Reading a nanobody interface, swap by swap

A methionine on one helix of the target lies against a cluster of aromatic side chains from the starting nanobody. That target is a bacterial PatA-like N-terminal domain-containing protein, possibly just one domain of it. Every structure and binding outcome here is computed, and none is measured.

Target: MNMARSGKISSGMSGELIYINPVELFQLINSGGKSGKVDLIFHDGHATILFKEGEIIHASFADLKGKEALFALLSKRKGSFTYNTELAKKYEDLPVLGGFMGLLMEGLQRLDEEQGK

Starting nanobody: QVQLVESGGGLVQAGGSLRLSCAASGRTFSTYNMGWFRQAQGKEREFVATISWGNGSTYYTNSVKGRFTISRDDATNTVYLQMNSLKPEDTAIYYCAAFRLLLLPGRSVKRYVDYWGQGTQVTVSS

Folding the sequences together gives this model.
Amino acid sequence: MNMARSGKISSGMSGELIYINPVELFQLINSGGKSGKVDLIFHDGHATILFKEGEIIHASFADLKGKEALFALLSKRKGSFTYNTELAKKYEDLPVLGGFMGLLMEGLQRLDEEQGK
Amino acid sequence: QVQLVESGGGLVQAGGSLRLSCAASGRTFSTYNMGWFRQAQGKEREFVATISWGNGSTYYTNSVKGRFTISRDDATNTVYLQMNSLKPEDTAIYYCAAFRLLLLPGRSVKRYVDYWGQGTQVTVSS
Repeated sequence: MNMARSGKISSGMSGELIYINPVELFQLINSGGKSGKVDLIFHDGHATILFKEGEIIHASFADLKGKEALFALLSKRKGSFTYNTELAKKYEDLPVLGGFMGLLMEGLQRLDEEQGK
Repeated sequence: QVQLVESGGGLVQAGGSLRLSCAASGRTFSTYNMGWFRQAQGKEREFVATISWGNGSTYYTNSVKGRFTISRDDATNTVYLQMNSLKPEDTAIYYCAAFRLLLLPGRSVKRYVDYWGQGTQVTVSS
């Protein structure tokens, strides 16, 4: 894992999604109750996910926003990410998109339906 | 023996309300995320609502948001689904579900649920 262990780093922590896919990465952030910004880079677009205390308060991917952006990410396996633990003050009062586990459950159900069960 | 047993289903006219209960026995579920799923005739079982253990965060599928409320009472090991403004399309067998584990990539959502109830029928007439 290529994440830094301590201190503030100008670029934050980063890695490749072939080693930790978006579902795994988001679950680790959620289970740790962590806050911050995840940027994901794919050949077909850029995604941003904001976490506050483990809950998702913002998601965007290309032209998609909210849970639709999140759901589009769950099948992604190639690309890179950067996780910055600082959450800009202007975002601290955004409401959660919904309870993380329910969001993930519905997103994975949709993915199963798209792939034929 | 561990069981989840749903109750409170029945026949109701459109616009009506029902409250489903899910009584758990054989173990405590206070550290489980709890949820409701439903299955209409001829369709796959679909997600309805969840309530997380710990912080109690809730999430609802779009078609029930604003009409259904999930709640839990850990002292009585019971989960509830209050269903208001019922529509004929809400007709289904409703299943209680319990799950604890991190979701594993590539697995069906059905396989992430550790315990299922037997279901209770809800029928909404027009």

The methionine is target Met105, and the rings belong to binder Phe37, Phe47, Phe99 and Tyr112. Numbering runs sequentially along each chain, without an antibody scheme. Each step alters the template, the best design so far. Swapped residues are always the binder's, and the residues they touch are the target's.

1. Is Y59R/L103I/P105G/Y112H predicted to bind more strongly than the starting template? Tyr59 in CDR2 hydrogen-bonds to Lys67 and Glu106 and lies over Gly98, Gly99, Gly102 and Leu103. In CDR3, the Leu103 backbone bonds to Gln27, Pro105 rests on Asn21, Val23 and Glu24, and Tyr112 on Met105 and Leu108. Prediction: no, binding weakens greatly, and no reliable pose emerges. The target's glycines leave backbone exposed, which may suit a flat ring better than a charged chain.

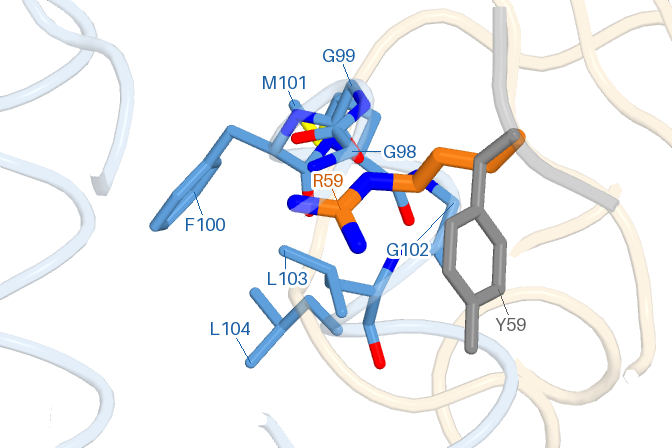
Y59R overlaid on the template's pose near target Gly98 to Leu104, with the old side chain gray, the new one orange and the target blue. Throughout, dashed lines are the polar contacts of just the one model drawn; the text goes by what most predictions agree on, which may be fewer bonds.

2. Would F99G/Y112L help or hurt? Phe99 in CDR3 presses on Met101 and Met105, and Tyr112 on Met105 and Leu108. Prediction: hurt, badly, leaving the placement uncertain. Removing both rings probably strips cover from this greasy helix face.

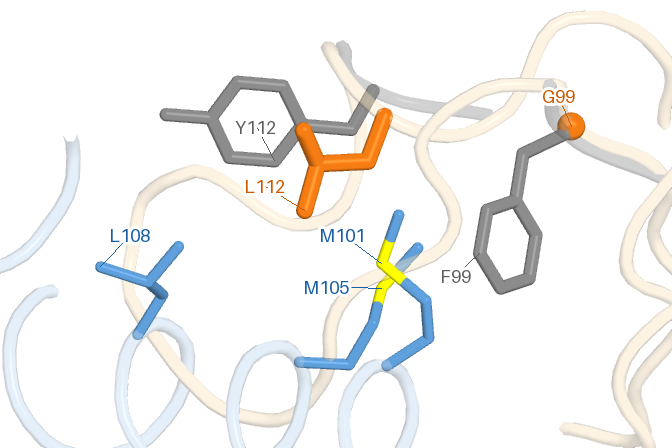
F99G/Y112L overlaid on the template's pose beside target Met101, Met105 and Leu108.

3. Does N55K/L104F retain, exceed or fall short of the template's predicted binding? Asn55 in CDR2 hydrogen-bonds to Glu55, while Leu104 in CDR3 has no lasting contact. Prediction: it exceeds it and becomes the template. Lys55 forms a salt bridge with Glu55 and bonds to the Glu53 backbone; Phe104 stays unengaged. A positive charge plausibly suits this acidic patch, though neither swap is tried alone.

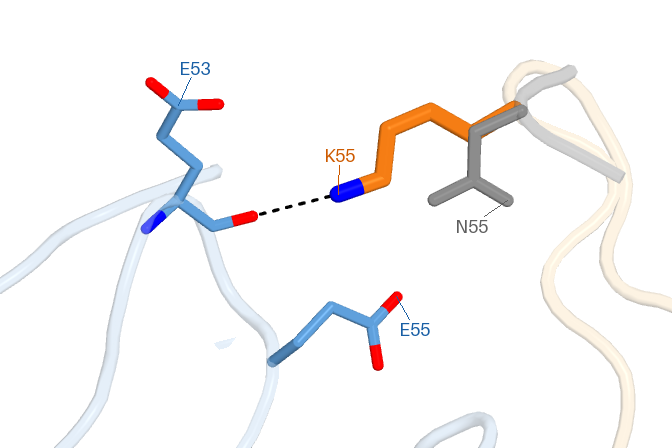
N55K beside target Glu53 and Glu55.

4. Is T50N/Y59V/G106L expected to strengthen binding? Thr50 in CDR2 sits on Gly102 and bonds to its backbone, Tyr59 spans the glycines and bonds to Lys67 and Glu106, and Gly106 in CDR3 grazes Asp112 and Gln115. Prediction: no, binding is far weaker, with no dependable pose. Valine lacks tyrosine's reach and hydroxyl, one possible cause.

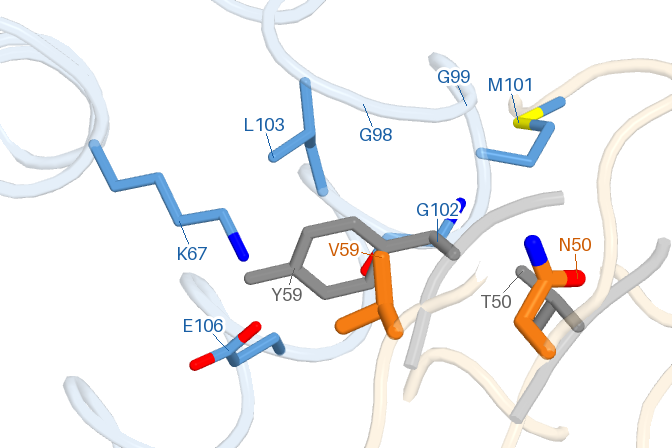
Y59V/T50N near target Lys67, Gly102 and Glu106.

5. Would N33D/L101F/L102S help or hurt? Asn33 in CDR1 touches Met101. In CDR3, Leu101 brushes Gln27 and Met101, while Leu102 bonds through its backbone to Gln27 and nestles against Met101, Leu104, Met105 and Leu108. Prediction: help, so this is the new template. Asp33 stays on Met101, Ser102 keeps only the backbone bond, and Phe101 lies on Gln27, Leu28 and Ser31. Elsewhere, binder Tyr112 reaches target Val23, and binder Lys55 pairs with target Glu53. The new ring's wider reach may outweigh the lost leucine packing.

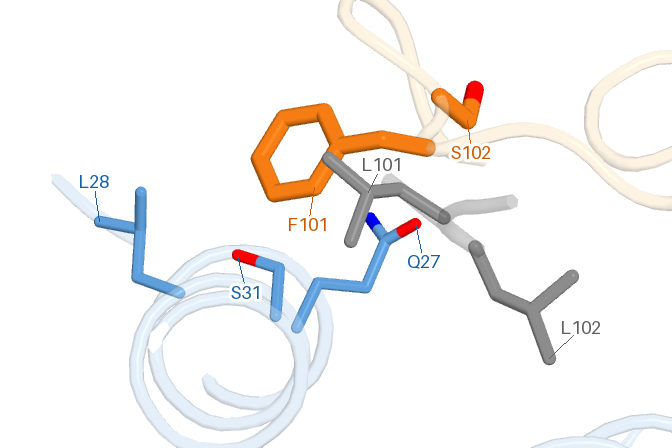
L102S/L101F near target Gln27, Leu28 and Ser31, with the old binder laid onto the new pose.

6. Does D33T/F101I/L103M/P105Y match, beat or trail the template? Asp33 touches Met101, Phe101 covers Gln27, Leu28 and Ser31, and Leu103 and Pro105 meet Glu24, the leucine only lightly. Prediction: it trails far behind, without a settled pose. Losing the ring and the loop-stiffening proline could both matter.

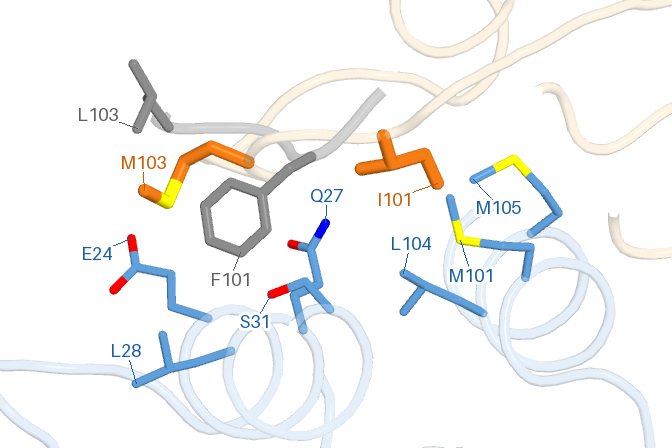
F101I/L103M near target Glu24, Gln27, Leu28 and Ser31.

7. Is L103G/Y112L predicted to tighten binding? Leu103 skims Glu24, while Tyr112 now reaches Val23, Gln27, Leu104, Met105 and Leu108. Prediction: no, binding drops sharply. Gly103 holds nothing steadily, Leu112 keeps only Leu104 and Met105, and binder Ser102 loses its bond to target Gln27. Leucine seems too short to bridge the helices, and glycine may loosen the loop.

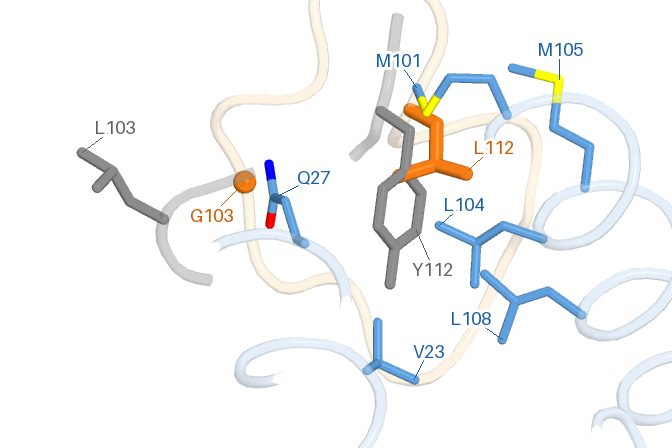
Y112L/L103G near target Val23, Gln27, Leu104, Met105 and Leu108.

8. Would K55G/F99L/Y112L help or hurt? Lys55 pairs with Glu53, Phe99 covers Met101 and Met105, and Tyr112 stretches from Val23 to Leu108. Prediction: hurt, severely. Gly55 loses the salt bridge. Leu99 still meets both methionines, but Leu112, now on Met101, Leu104 and Met105, gives up Val23, Gln27 and Leu108. Being hydrophobic may not be enough without the right shape.

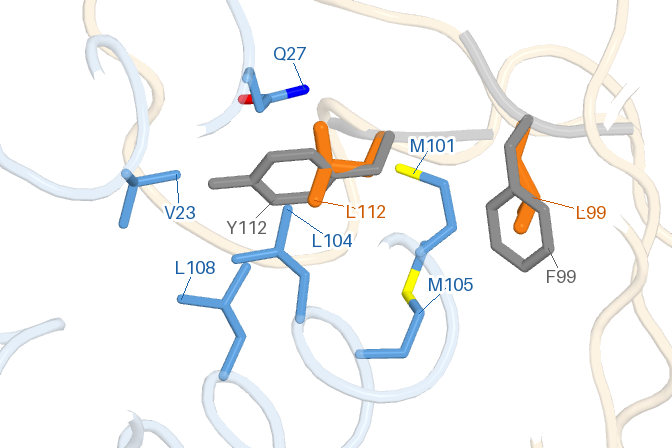
Y112L/F99L near target Val23, Met101, Met105 and Leu108.

9. Does D33Y/F101W/P105I/Y112F retain, exceed or fall short of the template's modelled binding? Asp33 meets Met101, Phe101 the Gln27 patch, Pro105 Glu24, and Tyr112 the surface around Met105. Prediction: it falls far short, and no convincing pose appears. The bulkier residues at 33 and 101 may crowd the interface.

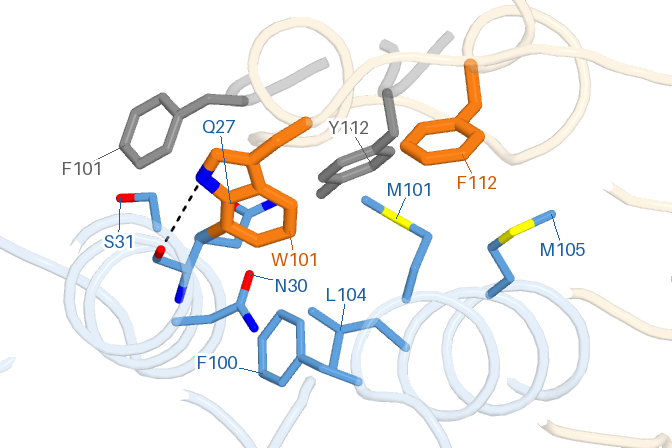
Y112F/F101W near target Gln27, Ser31, Met101 and Met105.

10. Does S52L/S57L/Y59L strengthen predicted binding? In CDR2, Ser52 grazes Glu55, Ser57 hydrogen-bonds to it, and Tyr59 bonds to Lys67 while covering Gly102, Leu103 and Glu106. Prediction: no, binding weakens greatly and the pose is unresolved. Leucines offer these charged neighbours no hydrogen bonds, but the missing ring could matter more.

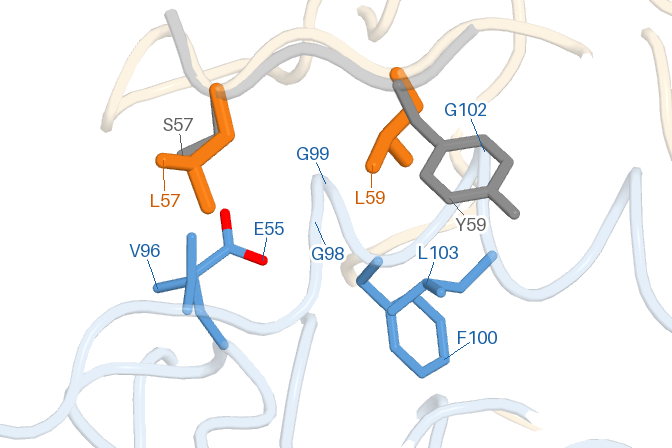
Y59L/S57L overlaid on the template's pose near target Glu55, Gly102 and Leu103.

11. Would S102T/G106K help or hurt? The Ser102 backbone bonds to Gln27, and Gly106 just reaches Leu108. Prediction: hurt, though less drastically. Thr102 loses the bond, Lys106 gains no real grip, and binder Tyr112 slips off target Val23. Either swap might shift the loop's backbone.

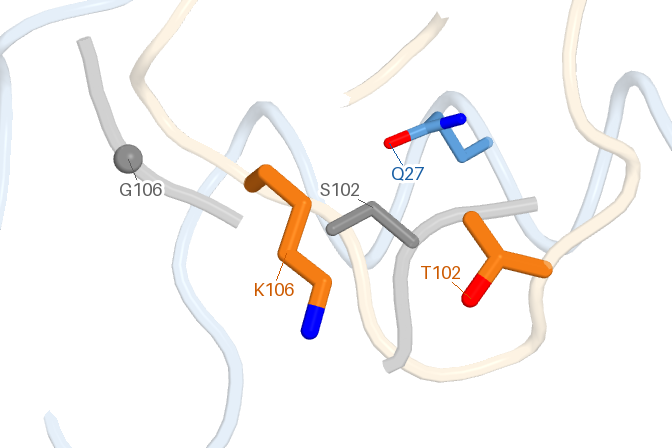
S102T/G106K with target Gln27.

12. Does S57H/F99Y/F101I/R107Y match, beat or trail the template? Ser57 bonds to Glu55, Phe99 covers the methionines, Phe101 the Gln27 patch, and Arg107 in CDR3 leans on Leu111. Prediction: it trails by a wide margin. His57 lies on Glu55 and Val96 and Tyr99 keeps the methionines, but Ile101 retains only Ser31 and Tyr107 loses contact. Binder Thr50 and Ser102 also lose their hydrogen bonds. Thinner CDR3 packing is a likely contributor.

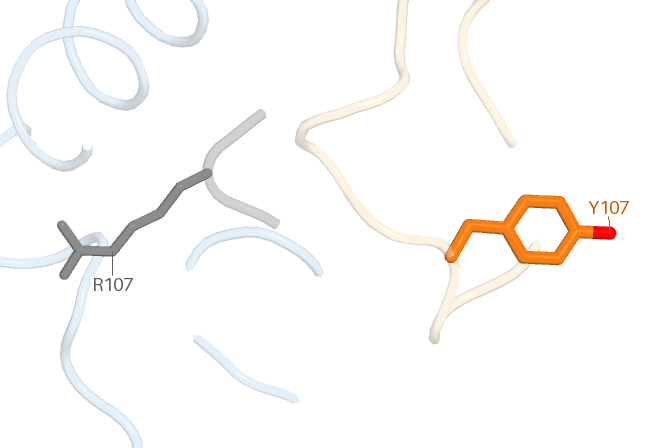
R107Y, with the old binder laid onto the new pose and no target residue near enough to draw.

13. Is Y59R/S102Q/Y112F expected to bind more strongly? Tyr59 holds Lys67 and covers Gly102, Ser102 bonds to Gln27, and Tyr112 spans Val23 to Leu108. Prediction: no, binding is much weaker, with no trustworthy pose. Arginine would put a positive charge beside target Lys67, which may add to the cost of losing the ring.

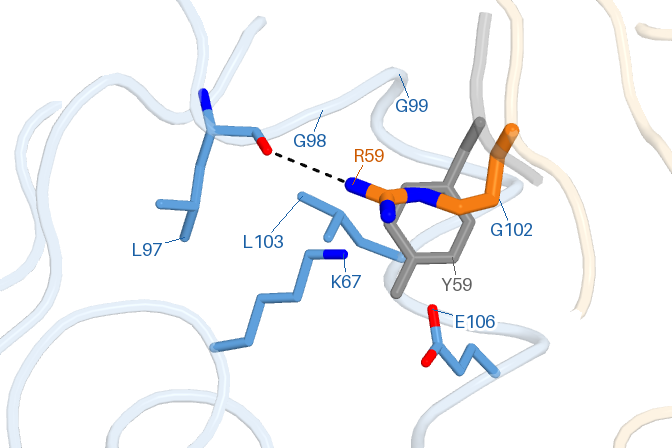
Y59R near target Lys67, Gly102, Leu103 and Glu106.

14. Would D33N/K55G/Y112L help or hurt? Asp33 touches Met101, Lys55 pairs with Glu53, and Tyr112 covers the Met105 region. Prediction: hurt, heavily, and the placement is uncertain. Asparagine at 33 serves in earlier templates, so suspicion falls more on the other swaps.

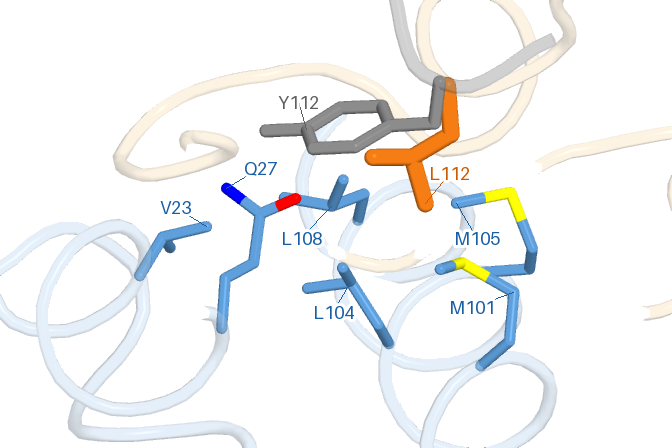
Y112L overlaid on the template's pose near target Val23, Met105 and Leu108.

15. Does K55R/S57L/Y59R/G106M retain, exceed or fall short of the template's computed binding? Lys55 pairs with Glu53, Ser57 bonds to Glu55, Tyr59 bonds to Lys67, and Gly106 brushes Leu108. Prediction: it falls far short, lacking a reliable pose. Position 55 keeps its charge, so the loss of Tyr59 is again a likelier cause.

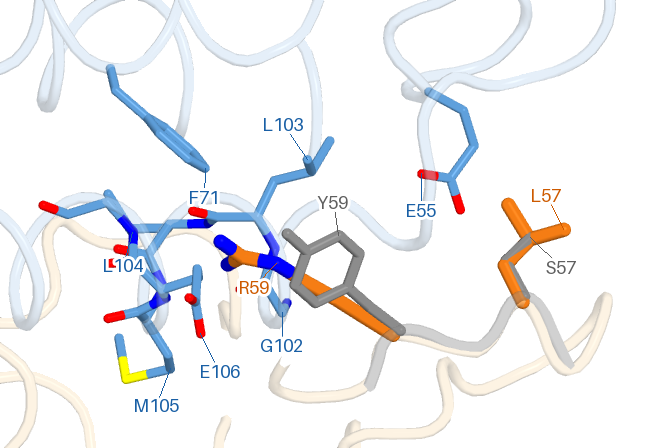
Y59R/S57L overlaid on the template's pose near target Glu55, Gly102 and Glu106.

16. Is K55G/F99L/S102I/Y112L predicted to strengthen binding? Lys55 meets Glu53, Ser102 meets Gln27, and Phe99 and Tyr112 share Met105. Prediction: no, binding weakens greatly. This is step 8 plus S102I, and now even the pose is in doubt, perhaps because a branched side chain disturbs the loop.

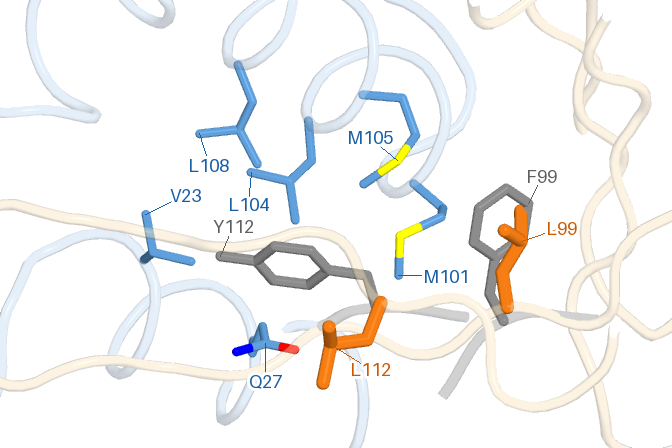
Y112L/F99L overlaid on the template's pose near target Met101, Met105 and Leu108.

17. Would Y32N/G54S/S57P/R107L help or hurt? Tyr32 in CDR1 and Gly54 in CDR2 have no lasting contacts, Ser57 bonds to Glu55, and Arg107 leans on Leu111. Prediction: help, and the variant becomes the template. Asn32 and Ser54 stay unengaged, Pro57 rests on Glu55 and Val96, and Leu107 settles against Ser75, Leu108 and Leu111. Leucine plausibly suits this mostly nonpolar corner, and proline may steady CDR2, but the credit cannot be divided.

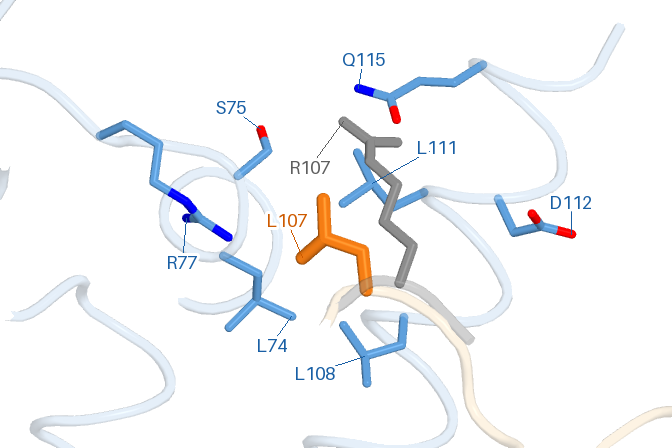
R107L near target Ser75, Leu108 and Leu111.

18. Does P57R/F99L/L107R match, beat or trail the template? Pro57 rests on Glu55 and Val96, Phe99 on Met101 and Met105, and Leu107 on Ser75, Leu108 and Leu111. Prediction: it trails, and the template stands. Arg57 keeps only Val96, Leu99 only Met101, and Arg107 trades its packing for a hydrogen bond to Gln115. That bond apparently cannot repay the lost packing.

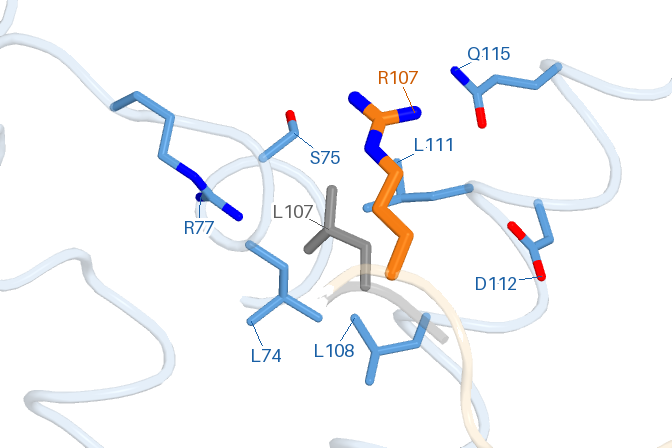
L107R near target Ser75, Leu108, Leu111 and Gln115.

The best design is that of step 17, which also carries the swaps from steps 3 and 5. It has a confidently modelled interface and is predicted to bind far better than the start.

Final nanobody: QVQLVESGGGLVQAGGSLRLSCAASGRTFSTNDMGWFRQAQGKEREFVATISWSKGPTYYTNSVKGRFTISRDDATNTVYLQMNSLKPEDTAIYYCAAFRFSLFPGLSVKRYVDYWGQGTQVTVSS

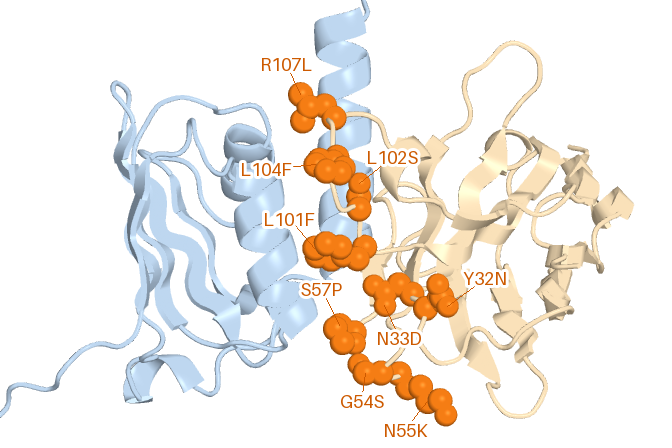
The final complex, target pale blue and binder pale orange, with side chains that differ from the start as orange spheres.

So what does this target want? The predictions favor broad cover of its Met101, Met105 and Leu108 by binder Phe37, Phe47, Phe99 and Tyr112. They favor Tyr59 lying over target Gly102 and bonding to Lys67, with binder Thr50 and the Thr58 backbone hydrogen-bonding to the target's backbone nearby.

Around that core, they favor phenylalanine at binder 101 against target Gln27, Leu28 and Ser31, serine at 102 with its backbone bonded to Gln27, proline at 57 and leucine at 107. Lysine at 55 comes with a predicted gain, though its salt bridge does not persist in the final model.

What they disfavor is replacing the rings at binder 59, 99 or 112, or the phenylalanine at 101, sometimes even with another ring. Every such variant is predicted to bind worse. Since swaps always come in groups, each single-position preference remains an inference.